Mutating a minibinder against a Pectinidae gamma-glutamylcyclotransferase family protein

The target is a gamma-glutamylcyclotransferase family protein from Pectinidae.

Target sequence: MSNSMFKVFVYGTLKRGQPNNKMMEGIFDGEVTYMGRGLTGKAYPLVISAAKWNLPCMLSVEGTGKKIHGEVFEVDQEMLGFLDLFEGHPDFYKRSQIIVQLTEDHDGRKLDPPGIHTCWCYFFLHYDRSYLTLPFLDNYNSWGPHGQMYDEEEREDNSKEAGKTKDGPR

Starting minibinder sequence: MTEFEEFLEVLEEVMEELNEEDREIAQEWKEKIEEMEENGEPDQPIFMEVKYVNAKFGHYPELNAVFHEIRA

The predicted pose of the binder on its target:
């Protein structure tokens, strides 16, 4: 059987330098490769849930919020299965395809023009209307201004928008 | 009994169905989570380990069901 590969856009705890990135570092039998960093082609709300785990939630309301910074990984079918279970798909997060503009490759070299990719993305599915009153982020950092891996764009936007990410996920 | 302890009880039941290699992997993770709880570590890092266990073994529906209760 030919080896099918899937692109996954991650915007939260799975990003490099975030708490769950080891999922993407080959601790499972499936294949996973970092492709680079980019930006969603469309705007989406990215909020921090006030629920038990303070998780980042991208909401499936296209055209609302901001274009979201994140990372693209390429995975095989087996690794996609592990991610589905990790994310509680389809009951908690449900993946859908989105357009991503890849602006840096796996070595951090700028891509000009950006690469255009269709990627799977895990959206938080069962939100109520109060989520849309939360601050909209364009970048997630679980550690906030006190964290070790704090990219300059995320810090700047957090400072302007909310500051809610200071505590990070628990 | 904590939610994490409930998850680990179900993991023990799943381990009876695993091959030797996967049983060893599950045992190591179970012991890690038990040690984290015993040491009084915060719930968030423990939950991260629980998510990794579910990524590997949550194709067993009884384990995945407890995982969903913890996430709720």
């Amino acid at each position: 059987m030919s080896n099918s590969m899937f692109k996954v856009f991650v915007y939260g705890t799975l990003k490099r330098g975030q708490p769950n990135n080891k999922m993407m570092e080959g601790i499972f039998d499936g294949e996973v490769t970092y492709m680079g960093r980019g930006l969603t082609g469309k705007a989406y709300p990215l909020v921090i849930s006030a629920a038990k785990w303070n998780l980042p939630c991208m909401l499936s309301v296209e055209g609302t919020g901001k274009k979201i910074h994140g990372e693209v990984f390429e995975v095989d079918q087996e690794m996609l299965g592990f991610l589905d279970l990790f994310e509680g798909h389809p009951d908690f997060y449900k993946r859908s395809q989105i357009i991503v503009q890849l602006t840096e490759d796996h070595d951090g070299r700028k891509l000009d023009p950006p690469g255009i990719h269709t990627c799977w993305c895990y959206f938080f599915l069962h939100y109520d209307r109060s989520y849309l009153t939360l601050p909209f982020l364009d970048n997630y950092n679980s550690w906030g201004p006190h964290g070790q891996m704090y990219d300059e764009e995320e810090r700047e936007d957090n400072s302007k928008e909310a500051g809610k990410t200071k505590d990070g996920p628990r | 009994m904590t939610e994490f302890e409930e998850f680990l009880e179900v993991l023990e039941e799943v381990m009876e169905e695993l091959n030797e290699e996967d049983r060893e992997i599950a045992q190591e993770w179970k012991e890690k989570i038990e040690e984290m709880e015993e040491n009084g570590e915060p719930d968030q890092p423990i939950f991260m380990e629980v998510k990794y266990v579910n990524a590997k073994f949550g194709h067993y529906p009884e384990l995945n069901a407890v995982f969903h209760e913890i996430r709720a």

Every structure and every conclusion about binding here comes from computational prediction, not from measurement.

The starting design is the first template, the best design so far against which each variant is judged. The first variant carries D43E and E49P in binder helix 3, where D43 rests against target W53 and E49 forms a salt bridge with target K22. It ranks far worse and is discarded. No reliable binding pose emerges. Proline removes a charge and tends to disrupt helices, making it the likelier cause, though D43E may contribute.

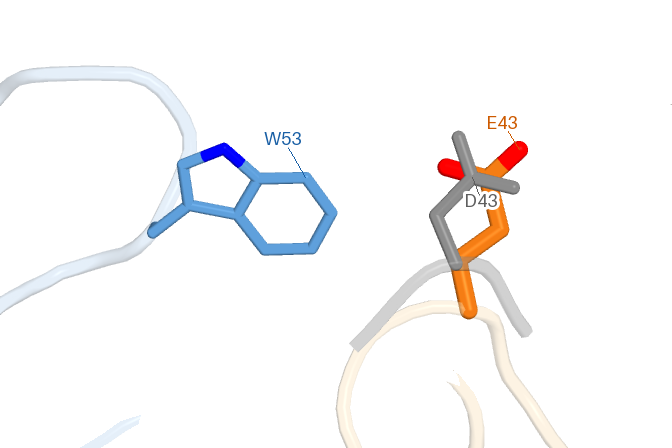
D43E beside target W53, with the old side chain in gray, the new one in orange and target residues in blue. Here and below, any dashes link polar atoms that lie close in one sampled model; the text follows the consensus of the predictions, so the two can differ.

Next come F47L and K51W, also in helix 3. Binder F47 lies against target W53, and binder K51 against target F86. The result is a large predicted loss, so the template stays. L47 still touches W53, while W51 reaches target L55 and F86 and hydrogen bonds to the F86 backbone. However, binder N54 loses its hydrogen bond to the backbone of target L85, suggesting that the bulky indole may displace its neighbors.

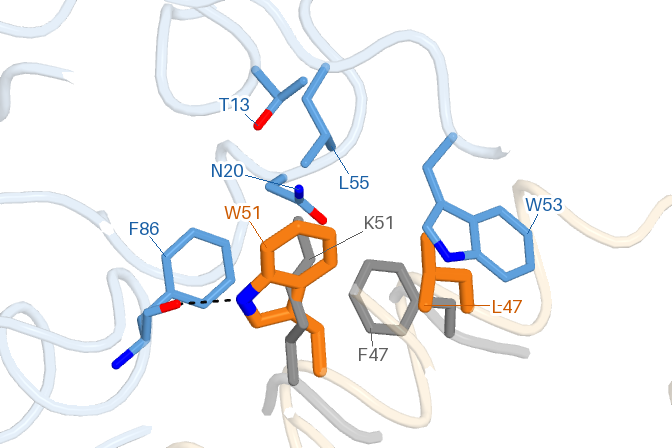
K51W and F47L with target T13, N20, W53, L55 and F86.

K56A and H68M are tried together. Binder K56, in helix 3, touches target F28 and pairs with target D29, while H68, in helix 4, sits against target G88, D91 and F92. The variant ranks about the same and is not adopted. Both new residues keep the packing partners of the old ones, but the salt bridge to D29 is gone, so that charge pair appears dispensable.

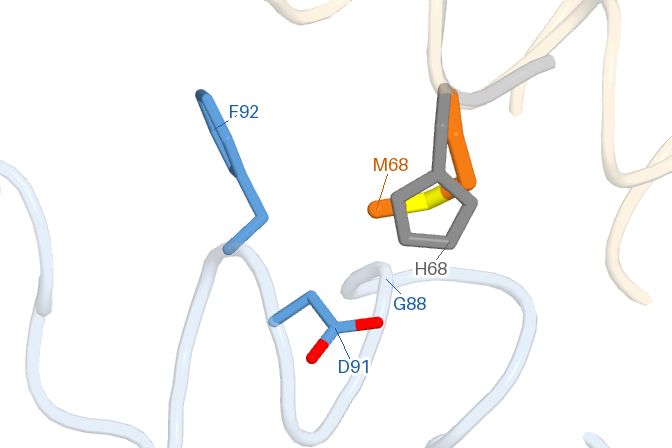
H68M with target G88, D91 and F92.

E49R, on its own, reverses the charge of the binder glutamate paired with target K22. This variant is expected to be a weaker binder and is set aside. R49 finds no lasting partner on the target. The likely explanation is that an attraction to the lysine has been exchanged for a charge that repels it.

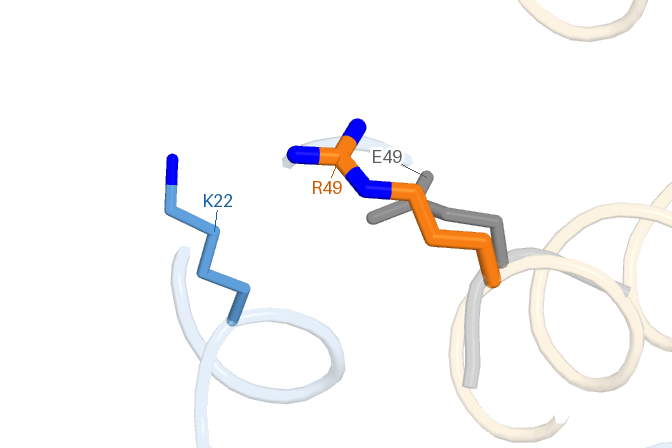
E49R and target K22.

The following variant combines N54S with F67Y. Binder N54, in helix 3, hydrogen bonds to the backbone of target L85, and F67, in helix 4, only grazes target L85, F86 and G88. The pair is expected to reduce affinity sharply, and neither is kept. Y67 gains a hydrogen bond to the F86 backbone, but S54 hardly reaches L85. Binder E49 also loses target K22, and binder Y52 loses target N20. Serine may be too short to anchor the helix, or the added hydroxyl at 67 may shift the pose.

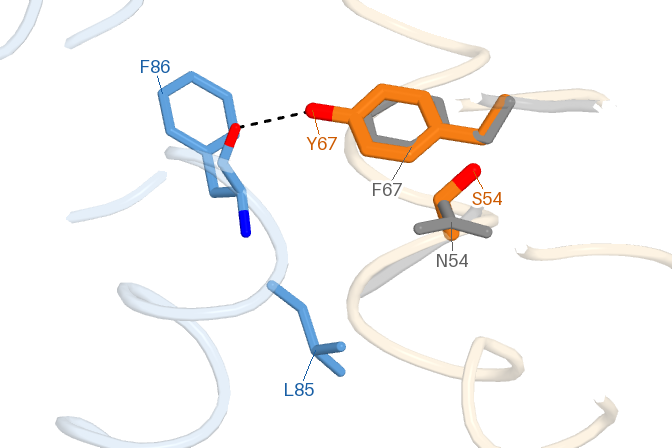
F67Y and N54S with target L85 and F86, the old binder overlaid on the new pose.

I70M and R71M alter the end of helix 4. The backbone of binder I70 hydrogen bonds to target K52 and W53, while R71 bonds to the backbone of target F86 and lies against target F92. The outcome is a predicted gain, and this variant becomes the template. M70 makes only light contact in this model, and M71 keeps F92 without the hydrogen bond. The contacts do not explain the gain, although an uncharged methionine may be easier than arginine to bury beside an aromatic ring.

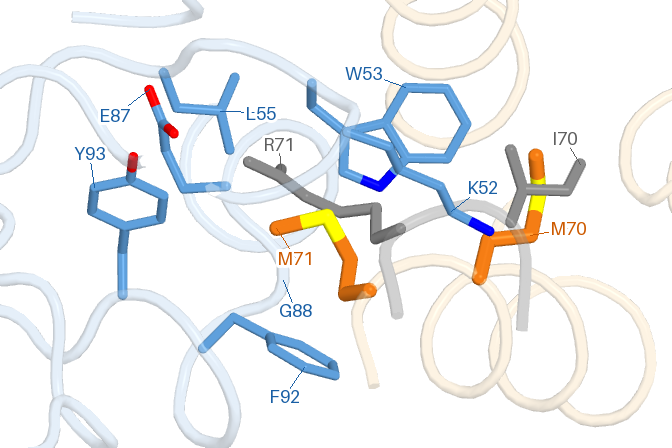
R71M and I70M with target K52, W53, L55, E87, G88, F92 and Y93.

On this template, N54W puts a tryptophan in place of the binder asparagine that bonds to the backbone of target L85. It ranks far worse and is dropped. The prediction settles on no dependable pose. Since this is the only mutation, position 54 is clearly sensitive, probably because the large ring cannot reproduce the hydrogen bond of the small amide and has little room.

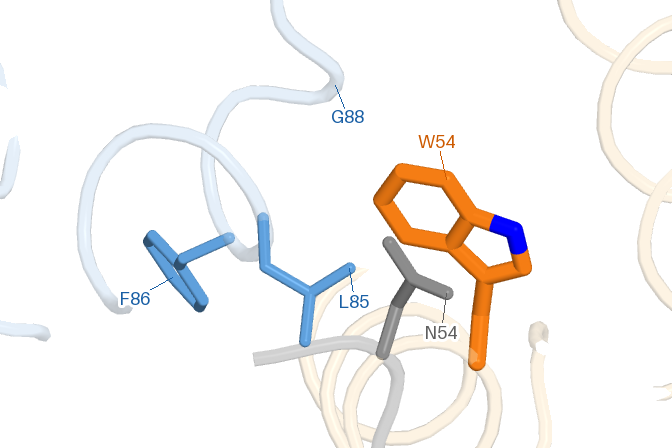
N54W with target L85, F86 and G88.

Y52F is then paired with H68K. Binder Y52, in helix 3, hydrogen bonds to target N20 and packs against target N20, K22, M23, I27 and F86. Binder H68 touches target G88, D91 and F92, with a hydrogen bond to D91 in this template. The variant is expected to be a stronger binder, and both mutations are carried forward. F52 gives up the hydrogen bonds but keeps most of the packing, K68 forms a salt bridge with D91, and binder M71 now touches target E87. The new charge pair and the removal of a hydroxyl from a largely nonpolar site are both plausible causes.

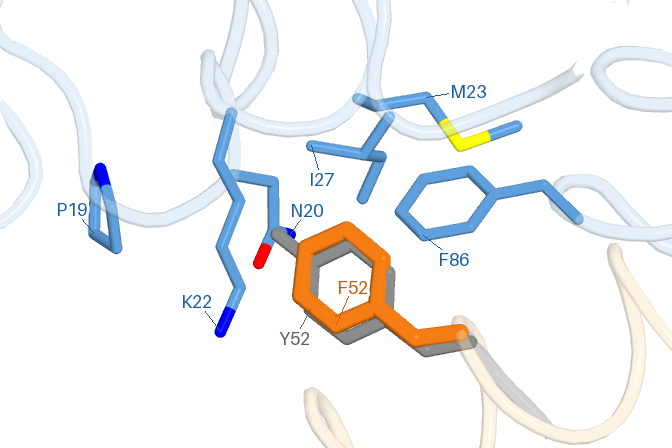
Y52F with target P19, N20, K22, M23, I27 and F86.

Q44R and K51V both fall in helix 3. Binder Q44 hydrogen bonds to the backbone of target W53 and N54, and binder K51 now pairs with target E87 as well as touching F86. A large predicted loss leaves the template unchanged. R44 keeps the bond to W53 and adds one to target Y140. V51 still touches F86 but cannot form the salt bridge, and binder N54 loses its hold on target L85. The missing lysine is a reasonable suspect, though the two mutations are not separated.

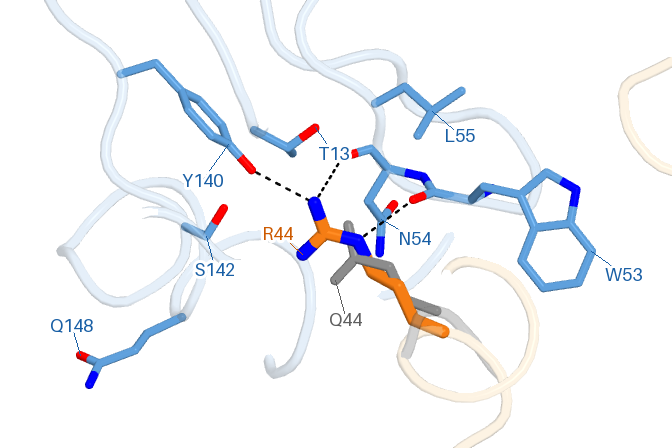
Q44R with target T13, W53, N54, L55, Y140, S142 and Q148.

K51E changes only that binder lysine, with its packing on target F86 and its salt bridge to target E87. The mutation is expected to reduce affinity greatly and is rejected. E51 still lies against F86, but now places a negative charge next to E87. Extra packing elsewhere in helix 3 does not compensate, which points to charge as an important requirement here.

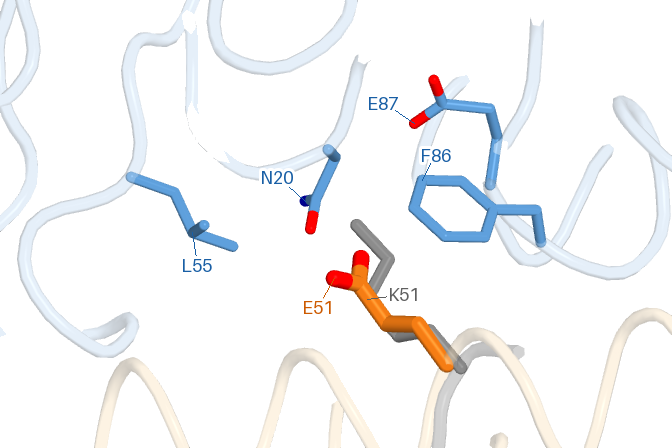
K51E with target N20, L55, F86 and E87.

Another variant joins K51R with M70I. Binder K51 contacts target F86 and E87, while M70 in this template packs against target W53 and bonds to it through the backbone. Predicted binding is essentially unchanged, and the template is retained. R51 preserves the packing and the salt bridge and adds a hydrogen bond to the F86 backbone, while I70 keeps W53 and bonds to target K52. Either long, positive side chain seems to suit position 51.

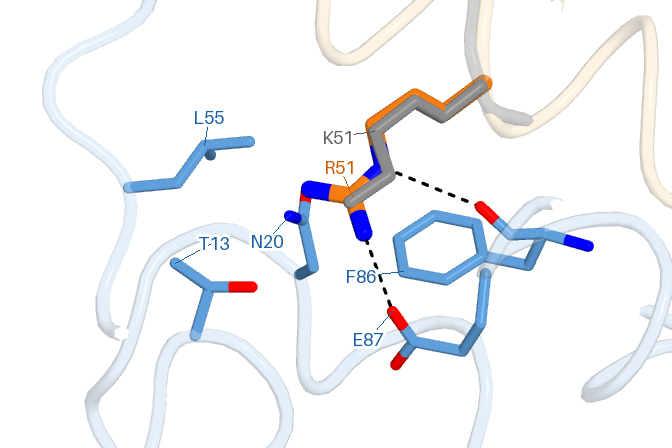
K51R with target T13, N20, L55, F86 and E87.

K32E and K51Y are made together. Binder K32, in helix 2, sits near the like charge of target K22, and binder K51 bridges to target E87 while lying against F86. This variant ranks far worse and goes no further. It yields no trustworthy pose from which to read contacts. K32E should in principle relieve a repulsion, so suspicion falls on the tyrosine, in line with the other variants lacking a positive charge at 51.

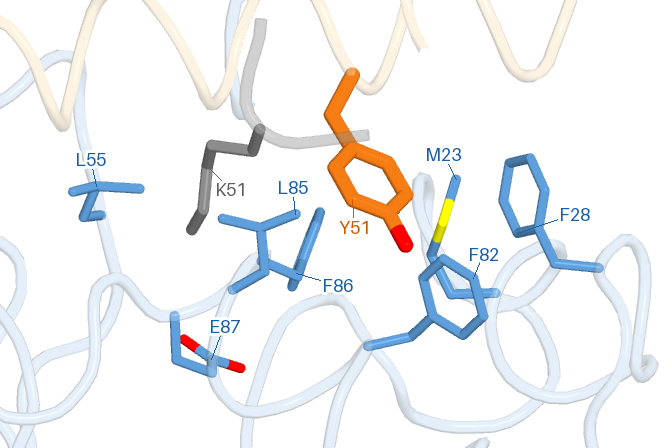
K51Y with target M23, F28, L55, F82, L85, F86 and E87.

M48F replaces a helix 3 methionine whose steady contact in the template is target N20. It is expected to enhance affinity, and the variant becomes the new template. F48 packs against target T13, P19, N20 and L55, all loop residues. The broad, rigid ring probably fills a hollow among these loops that methionine leaves partly empty. With no accompanying mutation, the predicted gain belongs to this position.

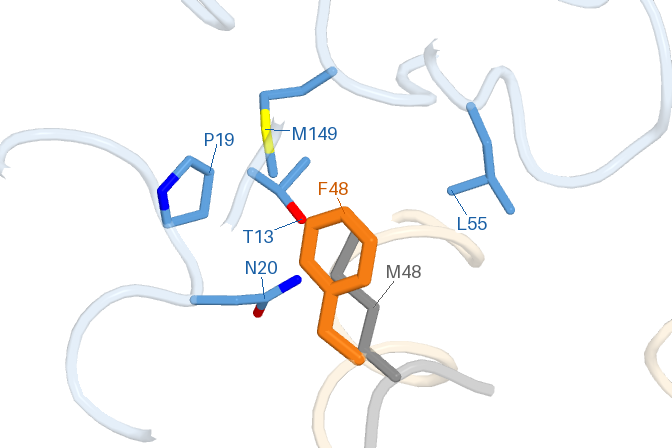
M48F with target T13, P19, N20, L55 and M149.

F52I is next combined with M70I. Binder F52 rests on target N20, K22, M23 and F86, and M70 touches target W53, with backbone bonds to target K52 and W53. The ranking hardly moves, so F52 and M70 stay. I52 loses N20 but keeps the other partners, and I70 still holds W53. Position 52 appears to need hydrophobic bulk more than an aromatic ring as such.

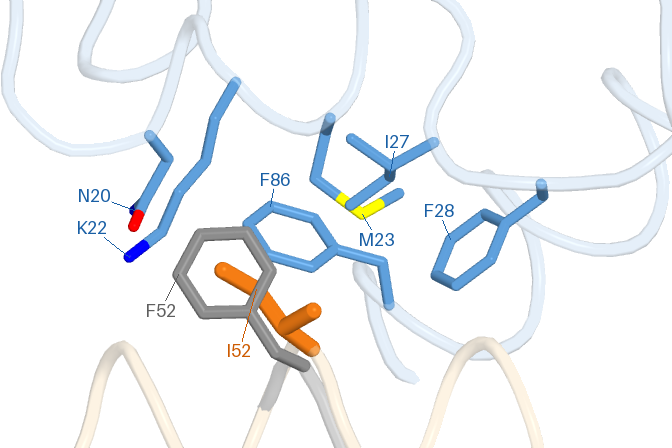
F52I with target N20, K22, M23, I27, F28 and F86.

With N54F, a phenylalanine replaces the binder asparagine that hydrogen bonds to the backbone of target L85. The variant ranks worse and is not kept. F54 packs against L85 but cannot bond to it, and binder F4, Q44 and M70 lose contacts around target W53 and N54. Serine, tryptophan and phenylalanine differ widely in size, yet all appear in lower-ranking variants, suggesting that the amide's hydrogen bond is what matters.

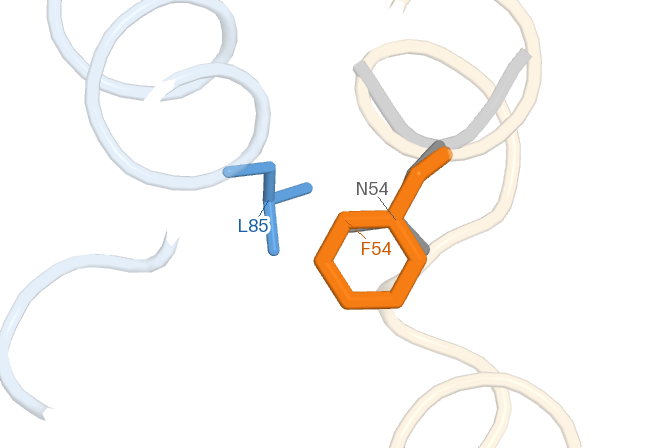
N54F and target L85.

P42F and Q44N sit around the start of helix 3. Binder P42, in a loop, has no stable target contact, whereas Q44 bonds to the backbone of target W53 and N54. A predicted loss follows, and the template stands. Neither F42 nor N44 holds on to the target, and binder F4 and M70 lose W53. Asparagine may be too short to reach the backbone, although removing the proline could also reshape the binder's loop.

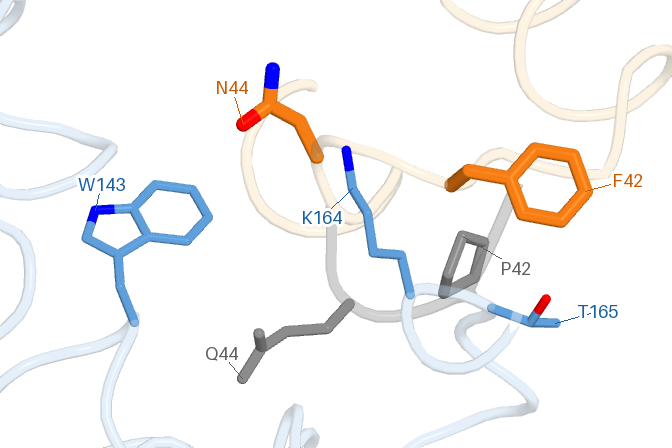
Q44N and P42F with target W143, K164 and T165, the old binder overlaid on the new pose.

E3Q and F4M modify helix 1, where binder E3 forms a salt bridge with target K52 and F4 touches target W53. The variant is expected to bind about as well as the template, which is kept. Neither new residue makes a steady contact, and M70 loses W53. Meanwhile binder Q44 packs against W53, and the backbones of binder M71 and A72 bond to target K52. This edge of the interface seems able to trade one set of contacts for another.

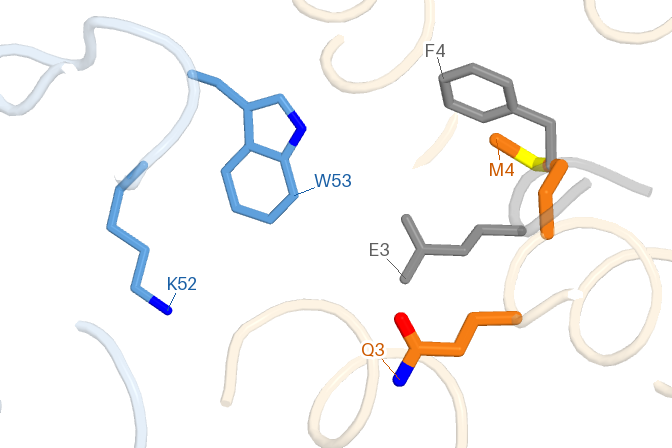
E3Q and F4M with target K52 and W53.

The best design overall is the M48F variant, which also carries Y52F, H68K, I70M and R71M. It ranks far better than the starting design, and its interface is predicted with confidence.

Final sequence: MTEFEEFLEVLEEVMEELNEEDREIAQEWKEKIEEMEENGEPDQPIFFEVKFVNAKFGHYPELNAVFKEMMA

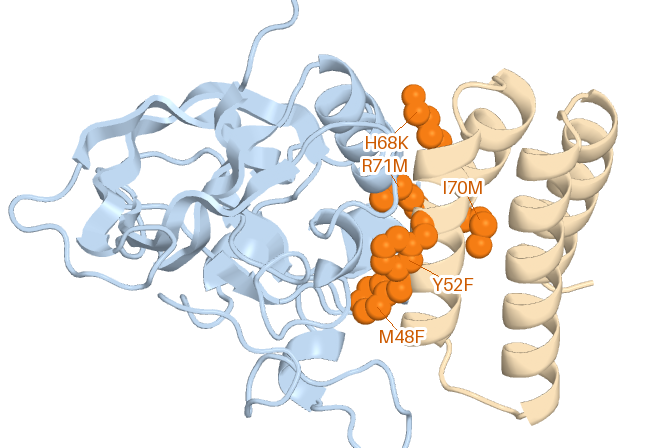
The final complex, with the target in pale blue, the binder in pale orange and the side chains that differ from the start as orange spheres.

The predictions favor a binder whose helix 3 carries most of the interface. They favor phenylalanine at binder position 48, among target T13, P19, N20 and L55, and a hydrophobic residue such as phenylalanine or isoleucine at 52, against target M23 and F86. The polar preferences are lysine or arginine at 51 for target E87, glutamate at 49 for target K22, and asparagine at 54 for the backbone of target L85. Glutamine at 44, reaching the backbone near target W53, also looks worth keeping.

In helix 4, lysine at 68 beside target D91 and methionine at 71 against target F92 are favored, though each arrives with a second mutation. Position 70 accepts methionine or isoleucine, and the salt bridges from binder positions 3 and 56 appear optional. The predictions argue against reversing the charge at 49 or 51, putting proline in the middle of helix 3, and placing aromatic rings at 51 or 54, where they sacrifice a salt bridge or hydrogen bond for packing.